Good afternoon. Our target was KdsD, arabinose 5-phosphate isomerase, a bacterial enzyme that helps make a sugar building block of lipopolysaccharide. The chain we used may be only one domain of it.

Target sequence: MPSSYQAPNRNSDEKSRTMSQTTQTNVSGEAVTVQRVLDRKGGDMFAIRPQDTLGEAVKVLRDKRIGALVVTDANGALQGILSERDIVRKLADTPGQTLPQKVEDVMTSKVQTCTPDDLLVSVLKRMTEGKFRHMPVTSDVGLAGMITIGDLVNYRLNELEHEALQLKQLIVG

The site combined a helix carrying Q35, L38 and D39, a loop running from G42 to A47, strand residues including T72 and L143 to G145, and nearby loops at A74 to G76 and at D140 and V141. It offered acidic groups at D39, D44 and D140, exposed backbone, and a modest greasy patch around M45, L143 and A144.

The binder was a nanobody, numbered sequentially along the chain shown.

Starting binder sequence: QVQLVESGGALVQPGGSLRLSCAASGFTISRLNVRWYRQAPGKEREWVAGMYGSKGTASYEDSVKGRFTISRDDARNTVYLQMNSLKPEDTAVYYCNVFYLGSYWGQGTQVTVSS

Here is the predicted structure of the unmutated complex.
């Protein structure tokens, strides 16, 4: 009984539900992986070195309009995450002396990670329960990207919007 | 120093075929995660296909499954996108992307499908 729906117009819904959305990962309903999220969000990720200064880090965060950087060594191995919050906290503690400090002395070094094969819902649960906002993605060949809780939520909301449009079309028809 | 170069884009008729190449220099592309994206004018870049992990597992966006095939030639340090049964909606600039010590993009290659 579709009591939650309005009696929608049918003409535009059939065309609007089409093509680009029918290929969505919800075919199985629960098989969406972190790989799918990385693919949809795009390929950009920004890194900084442990020996770099917070001064360099804040310029990257501002110029790229991002809230965190992955910290990698010369071989690309993940060393940690440096967030705007980490830097703001340090500014309060060491005013006037913060920007020359090294990334490795301020960063979060014990970082929760996930893999491209991990399920979206499992990772989202880990992030919400652990209150992590950023999670690097590691594969058998190294760092594959970084996801945020916003990335996972946006992906899931787009899936639900698509499913709702499909159900609307079924009810009308 | 690290560079990706796409090539092979052309004007083709609907139903035609093209093979795009993504040649890597400054690093070894084998075993890396490699993705193809495309961007039509005025639209956001969208994912098309990827080759993931050390085994090179392929994955495809649903609208191109069965028509497009991603492959890799380790000796030439190159990834390919074989595109068959091309449609007007496949018209876009095609980019390859690799994660290796950061994110790298090529400059893109134009594919135009029109009669």
């Amino acid at each position: 009984m579709p009591s939650s729906y309005q009696a929608p117009n049918r003409n535009s819904d059939e065309k609007s539900r089409t093509m680009s959305q029918t290929t969505q990962t919800n075919v199985s309903g629960e098989a969406v992986t972190v790989q799918r999220v990385l693919d949809r969000k795009g390929g950009d990720m920004f890194a900084i070195r442990p020996q770099d200064t917070l001064g360099e880090a804040v310029k990257v965060l501002r110029d790229k309009r991002i809230g965190a950087l992955v910290v990698t060594d010369a071989n690309g191995a993940l060393q940690g995450i440096l967030s705007e919050r980490d830097i703001v906290r340090k500014l309060a503690d060491t005013p006037g002396q913060t920007l020359p400090q090294k990334v490795e002395d301020v960063m979060t070094s014990k970082v929760q990670t996930c893999t491209p094969d991990d399920l979206l819902v499992s990772v989202l649960k880990r992030m919400t329960e652990g209150k992590f906002r950023h999670m690097p993605v590691t594969s058998d060949v190294g760092l594959a990207g970084m996801i945020t809780i916003g990335d996972l939520v946006n992906y899931r909301l787009n899936e639900l919007e698509h499913e709702a449009l499909q159900l609307k079309q079924l009810i009308v028809g | 120093q690290v560079q990706l170069v796409e090539s092979g884009g052309a004007l083709v008729q609907p139903g035609g075929s093209l093979r795009l190449s993504c040649a890597a220099s400054g690093f070894t592309i084998s075993r890396l995660n490699v993705r193809w994206y495309r961007q039509a004018p005025g639209k956001e870049r969208e994912w098309v296909a990827g080759m993931y992990g050390s085994k090179g597992t392929a994955s495809y966006e649903d609208s191109v499954k069965g028509r497009f095939t991603i492959s890799r030639d380790d000796a030439r340090n190159t990834v390919y996108l074989q595109m068959n049964s091309l449609k007007p909606e496949d018209t876009a600039v095609y980019y390859c992307n690799v994660f290796y010590l950061g994110s790298y993009w090529g400059q893109g290659t134009q594919v135009t499908v029109s009669s």

In the starting pose, binder R35 formed a salt bridge with target D39, which also met Y37, W47 and Y52. S54 hydrogen-bonded to D140, F99 lay against G43, M45 and A144, L101 covered N75 and G76, and S103 and W105 worked around G43 and D44. Structures and outcomes alike were computed; nothing here was measured in an experiment. Each variant was compared with the current lead, which at first was this design.

## Trial 1: N97D and F99L

Both substitutions fell in CDR3. N97 only grazed target G43, while F99 packed against G43, M45 and A144. Would a charge at one position and a smaller greasy side chain at the other be accepted?

The variant ranked far worse, so the current lead stayed. The model gave no trustworthy placement, leaving no new contacts to read. The added negative charge, close to a loop containing acidic D44, may have hurt, but the two substitutions were not separated.

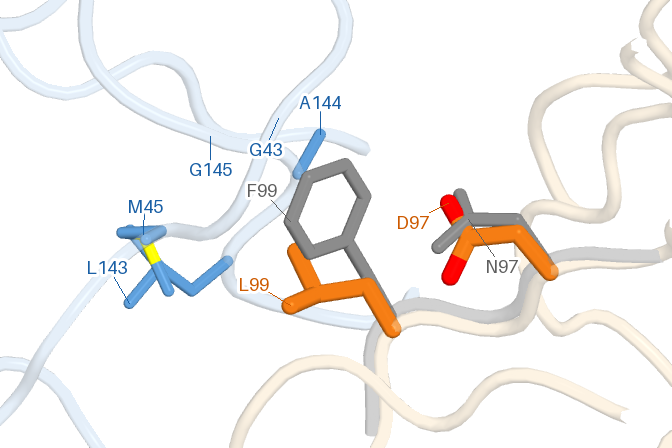
N97D and F99L in the binder, old side chains gray and new ones orange, with target residues G43, M45, L143, A144 and G145 in blue. These views use one predicted model apiece and draw its polar contacts as dashes; the text goes by what most predictions agree on, which may be fewer bonds.

## Trial 2: N33K and R35Q

Next came CDR1. N33 lightly touched S139, V141 and A144 on the target; R35 held the salt bridge with D39. The variant put a positive charge at 33 and removed one at 35.

It was predicted to impair binding severely, and the current lead was kept. Again no reliable pose emerged. A likely contributor is that glutamine, being neutral, cannot form a salt bridge with D39.

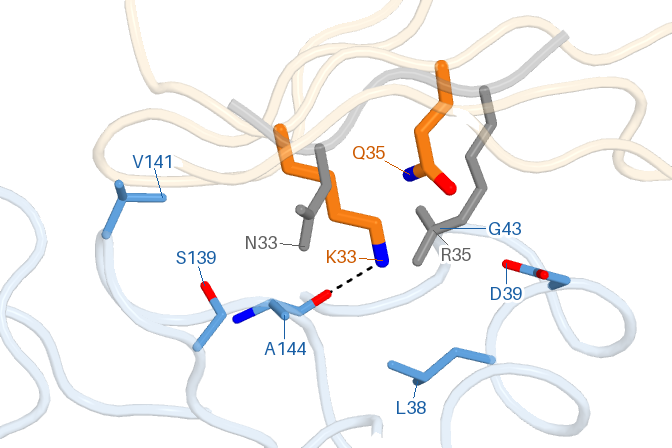
N33K and R35Q beside target residues L38, D39, G43, S139, V141 and A144.

## Trial 3: Y52K and S54V

In CDR2, Y52 packed on target Q35 and hydrogen-bonded to D39. S54 hydrogen-bonded to D140 through both its backbone and its side chain. Lysine and valine replaced them.

This variant ranked far lower and was dropped. The interface could not be modelled with confidence. Valine has no hydroxyl to replace serine's side-chain bond to D140, which may explain part of the loss.

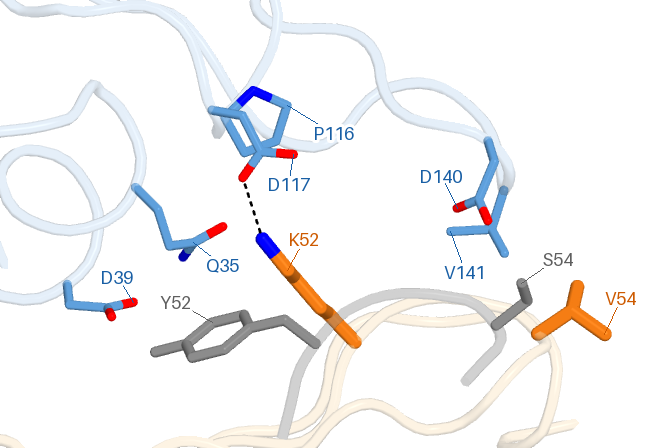
Y52K and S54V near target residues Q35, D39, P116, D117, D140 and V141.

## Trial 4: L101G and G102S

Back in CDR3, L101 rested on target N75 and G76, and its neighbor G102 had no steady contact. The pair of substitutions removed a greasy side chain and added a small polar one next door.

The variant ranked better and became the current lead. G101 now hydrogen-bonded through its backbone to T72, and the side chain of S102 reached the backbone of M45. R35 also gained a hydrogen bond to the backbone of A144. The likely reason is that new polar contacts outweighed the lost leucine packing, though the credit cannot be divided.

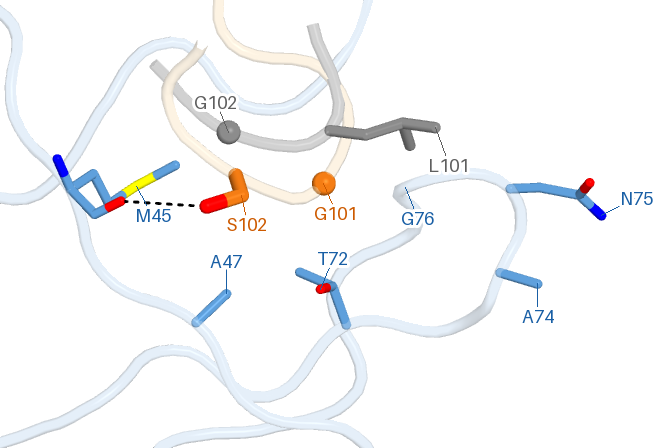
L101G and G102S with target residues M45, A47, T72, A74, N75 and G76.

## Trial 5: R31N and G101R

R31 in CDR1 just brushed target V141. G101 was the glycine whose backbone bonded to T72. One substitution removed a positive charge, and the other introduced one.

The variant ranked worse, leaving the lead in place. N31 still brushed V141, while R101 lay over N75 and G76, without the bond to T72. Hydrogen bonds from N33 to S139 and from R35 to the backbone of A144 also disappeared. The bulk of arginine may have disturbed a spot that suited glycine.

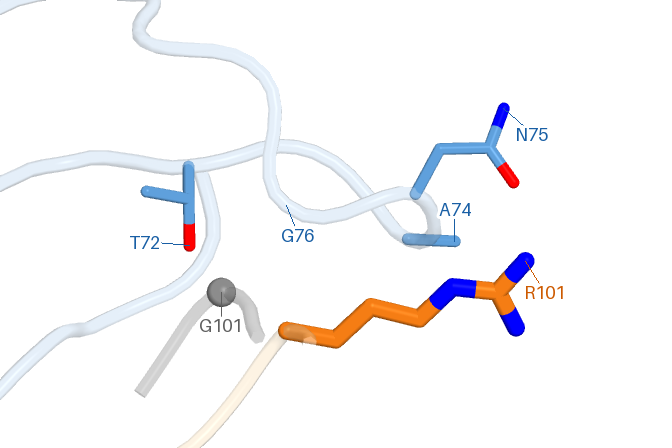
G101R beside target residues T72, A74, N75 and G76.

## Trial 6: R31F and R35I

R31 had the same slight contact with V141. R35 now had two roles, the salt bridge with D39 and the hydrogen bond to the backbone of A144. Both arginines became hydrophobic.

The outcome was far worse, and the variant was not carried forward. No dependable pose was available. Isoleucine can provide neither the charge nor the hydrogen bond of R35, a plausible cause of the drop, although R31F came along with it.

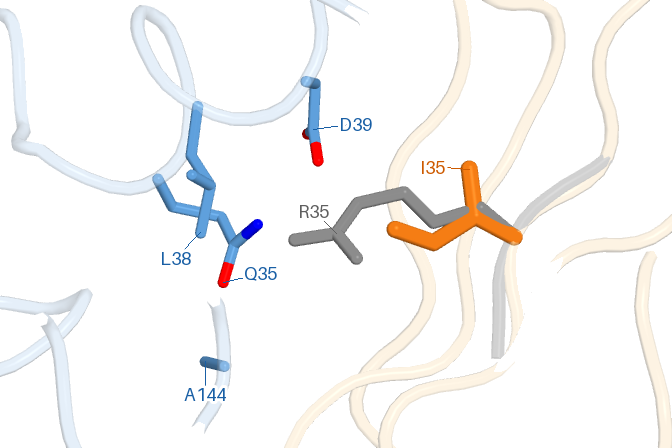
R35I, laid onto the earlier design's pose, with target residues Q35, L38, D39 and A144.

## Trial 7: S30R and K55S

Neither S30 in CDR1 nor K55 in CDR2 had a steady target contact. The variant added a positive charge at one position and removed one at the other.

It ranked lower than the current lead, which remained unchanged. Both new residues still lacked steady contacts, and R31 packed more firmly on V141. The contacts do not explain the decline.

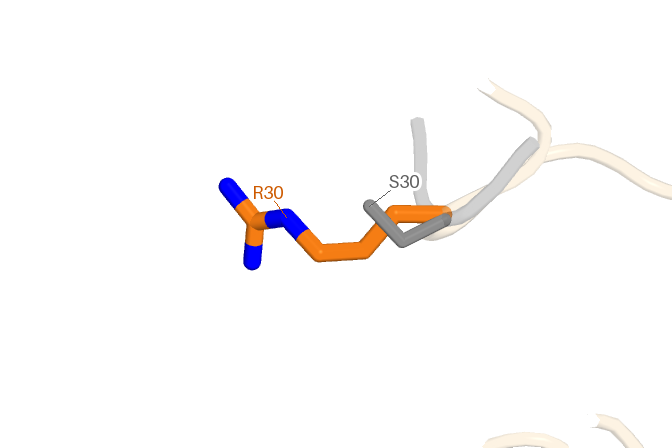
S30R, with no target residue close enough to be drawn.

## Trial 8: F99Y and S103M

F99 packed on target G43, M45, A144 and G145. S103 used its side chain to bond to the backbone of G43 and also leaned on D44. The substitutions added a hydroxyl to the first and replaced the second with a longer, greasy side chain.

The variant was predicted to impair binding by a wide margin, so the lead held. Its pose was too uncertain to interpret. Methionine lacks the hydroxyl that served S103, one possible reason for the loss.

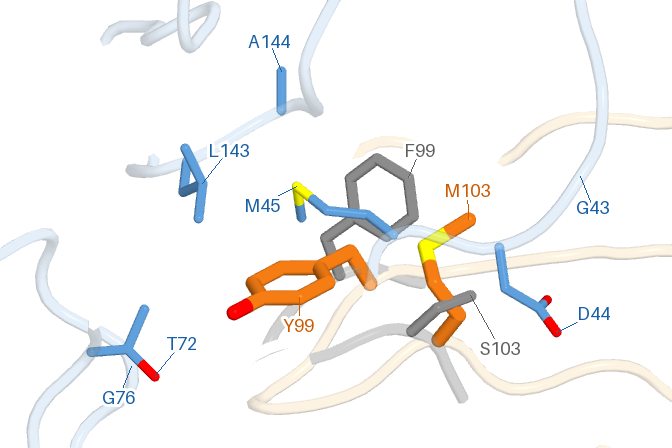
F99Y and S103M around target residues G43, D44, M45, T72, G76, L143 and A144.

## Trial 9: R31Y and S54T

R31 still only skimmed V141, and S54 kept its paired hydrogen bonds to D140. Tyrosine offered a broader surface; threonine kept the hydroxyl and added a methyl group.

This one ranked worse and was set aside. Yet Y31 packed on V141, and T54 kept both hydrogen bonds while packing on D140. On contacts alone it looked no poorer, so the result remains unexplained.

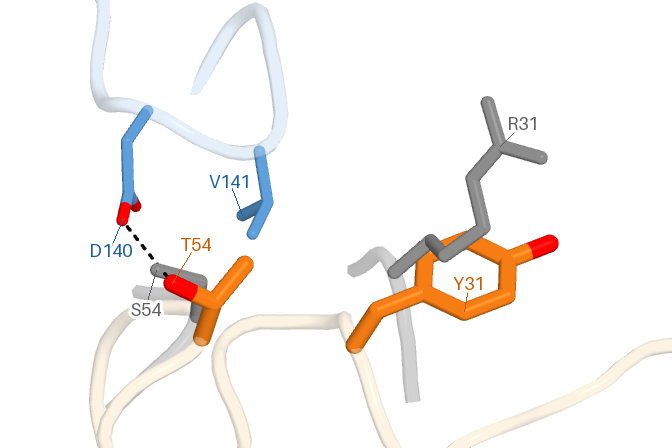
R31Y and S54T close to target residues D140 and V141.

## Trial 10: F99S and G101N

The variant replaced F99, with its packing on G43, M45, A144 and G145, and G101, with its backbone bond to T72. Both new side chains were polar.

It ranked worse, and the current lead continued. S99 made only light contact with G43 and A144. N101 touched several residues weakly, from M45 to G76, without the T72 bond. Serine was probably too small and polar to replace phenylalanine's greasy contact.

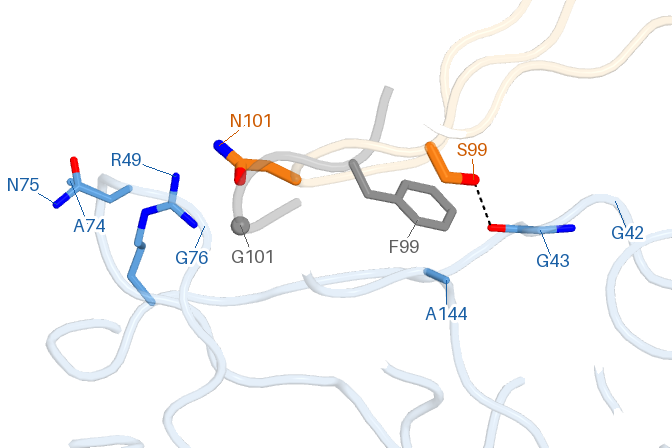
F99S and G101N with target residues G42, G43, R49, A74, N75, G76 and A144.

## Trial 11: Y52F and S103D

Y52 hydrogen-bonded to target Q35 and D39 and packed on Q35. S103 bonded to the backbone of G43 and sat against D44. Phenylalanine removed a hydroxyl, and aspartate added a negative charge.

The prediction was for weaker binding, so the lead was retained. F52 still packed on Q35 and D39. D103 bonded to the backbone of M45 but sat near D44, and W105 lost its contacts with G43 and D44. Repulsion between the like charges of D103 and D44 is a reasonable suspect.

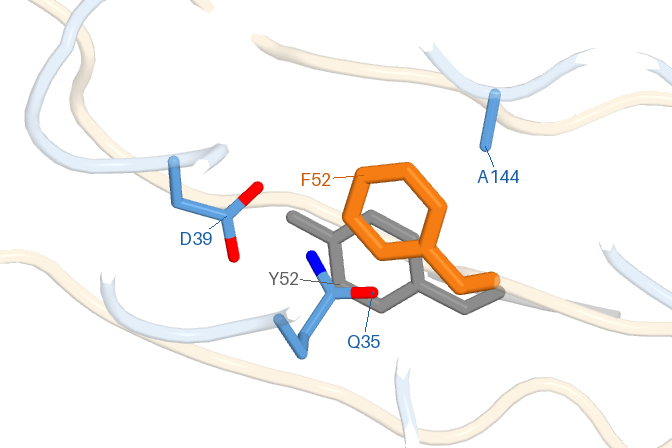
Y52F beside target residues Q35, D39 and A144.

## Trial 12: L32V and G53A

Here L32 grazed V141, and G53 grazed both D140 and V141. Each substitution changed the size of a side chain only slightly.

The variant ranked about level with the current lead and was not adopted. V32 lost its light contact, while A53 packed on V141. N33's bond to S139 and S54's backbone bond to D140 were lost. These small changes in size may largely have balanced out.

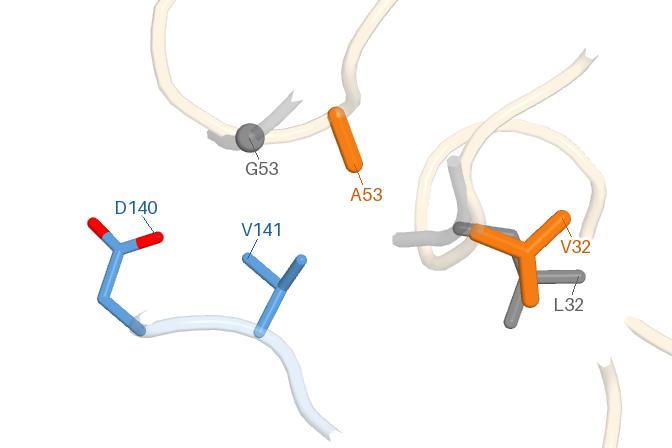
L32V and G53A near target residues D140 and V141.

## Trial 13: V34P and F99I

V34 had no steady target contact. F99 packed on G43, M45, A144 and G145. The variant placed proline in CDR1 and a branched aliphatic side chain in CDR3.

It ranked far better and became the current lead. I99 packed on M45, L143 and A144. Y52 now met P116, S59 hydrogen-bonded to Q35, and Y100 bonded to the backbone of N75, despite the loss of G101's bond to T72 and S103's bond to the backbone of G43. Isoleucine's compact, greasy shape may suit this patch, but V34P could also have contributed.

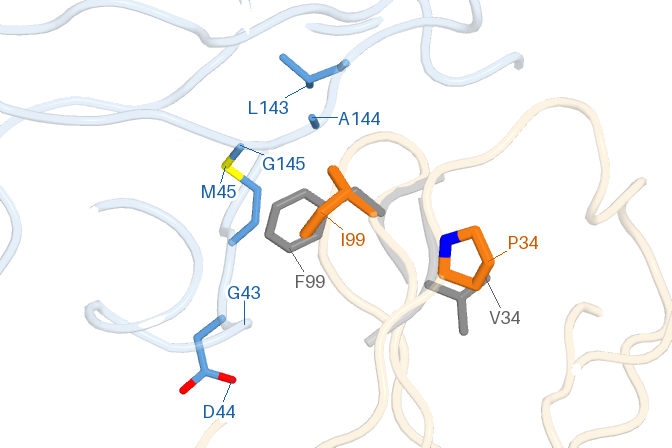
V34P and F99I with target residues G43, D44, M45, L143, A144 and G145.

## Trial 14: S30R and R31N

Both CDR1 residues only skimmed V141. Together, the substitutions moved the positive charge from position 31 to position 30.

The variant ranked about the same, so the lead stayed. R30 and N31 both still skimmed V141. With so little contact before or after, a neutral result is unsurprising.

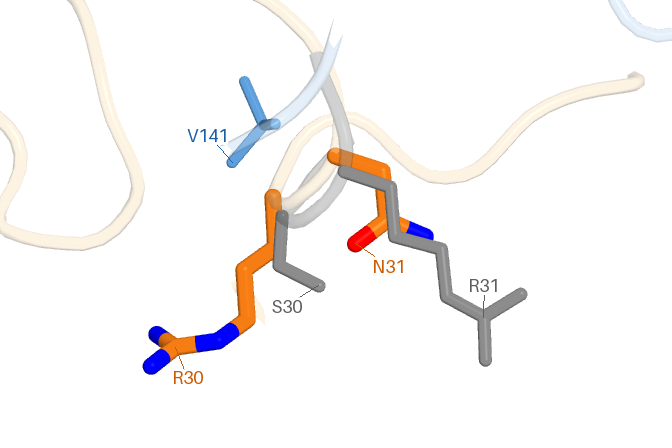
S30R and R31N near target residue V141.

## Trial 15: R31N and I99F

R31N returned, this time with I99F. R31 skimmed V141, while I99 packed on M45, L143 and A144.

The variant ranked far worse and was rejected. F99 packed on M45, A47 and L143, and G101 regained its bond to T72. However, S59 lost its bond to Q35, N97 its bond to the backbone of G43, and S102 its bond to the backbone of A47. R31N had been neutral alongside S30R in this same lead, so suspicion falls on I99F, whose larger aromatic ring may fit less well.

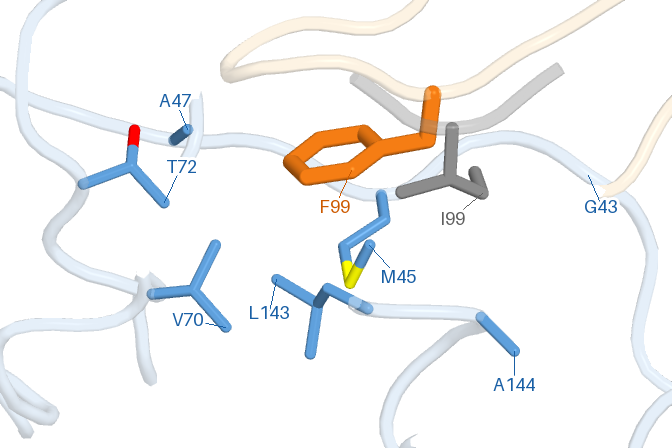
I99F around target residues G43, M45, A47, V70, T72, L143 and A144.

## Trial 16: N33Y and S102V

N33 hydrogen-bonded to S139 and packed on A144; S102 used its side chain to bond to the backbone of A47. The substitutions brought in a large aromatic side chain and a greasy one.

The variant ranked worse, and the lead was unchanged. Y33 kept the S139 bond and spread over P116, V141 and A144. V102 packed on A47 but could not replace serine's hydrogen bond, a possible reason for the decline.

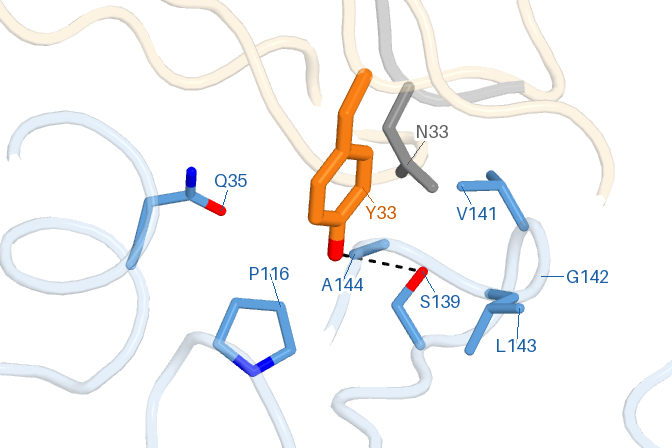
N33Y with target residues Q35, P116, S139, V141, G142, L143 and A144.

## What this target wants

The overall best was the lead from V34P and F99I, which also carried L101G and G102S. It ranked far better than the starting design.

Final binder sequence: QVQLVESGGALVQPGGSLRLSCAASGFTISRLNPRWYRQAPGKEREWVAGMYGSKGTASYEDSVKGRFTISRDDARNTVYLQMNSLKPEDTAVYYCNVIYGSSYWGQGTQVTVSS

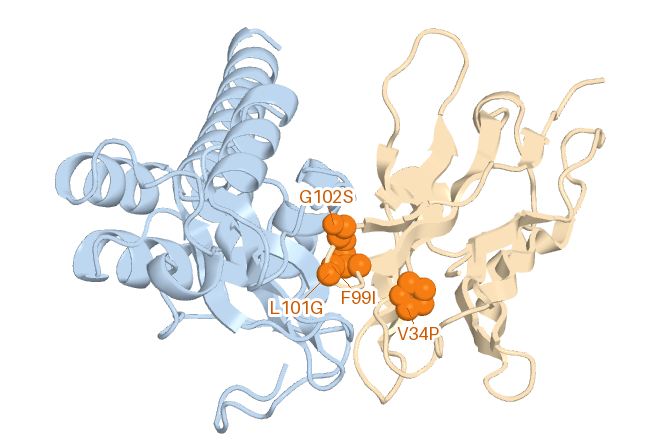
The whole final complex, target pale blue and binder pale orange, with side chains that differ from the start as orange spheres.

The predictions favor a compact, greasy side chain at position 99, facing M45, L143 and A144. Isoleucine did best; phenylalanine, tyrosine and serine did worse in their pairings. Leucine failed too, but only beside N97D in the starting design.

Around that center, they favor polar side chains that can hydrogen-bond. R35 looks worth keeping, since both neutral replacements appeared in variants that ranked far worse. S54 answers D140, Y52 covers Q35 and P116, and N33 reaches S139; no replacement at these positions ranked better. At 102 and 103, small serines suit the exposed backbone of M45 and A47, while glycine at 101 did better than arginine or asparagine. Most of these changes came in pairs, so the lessons remain tentative.

Positions 30 to 32 and 53 look more forgiving, though aromatic residues at 31 appeared only in losing pairs. Best avoided are extra negative charge near D44, bulk at 101, and greasy replacements for serines that hydrogen-bond. More contact did not always mean a better rank.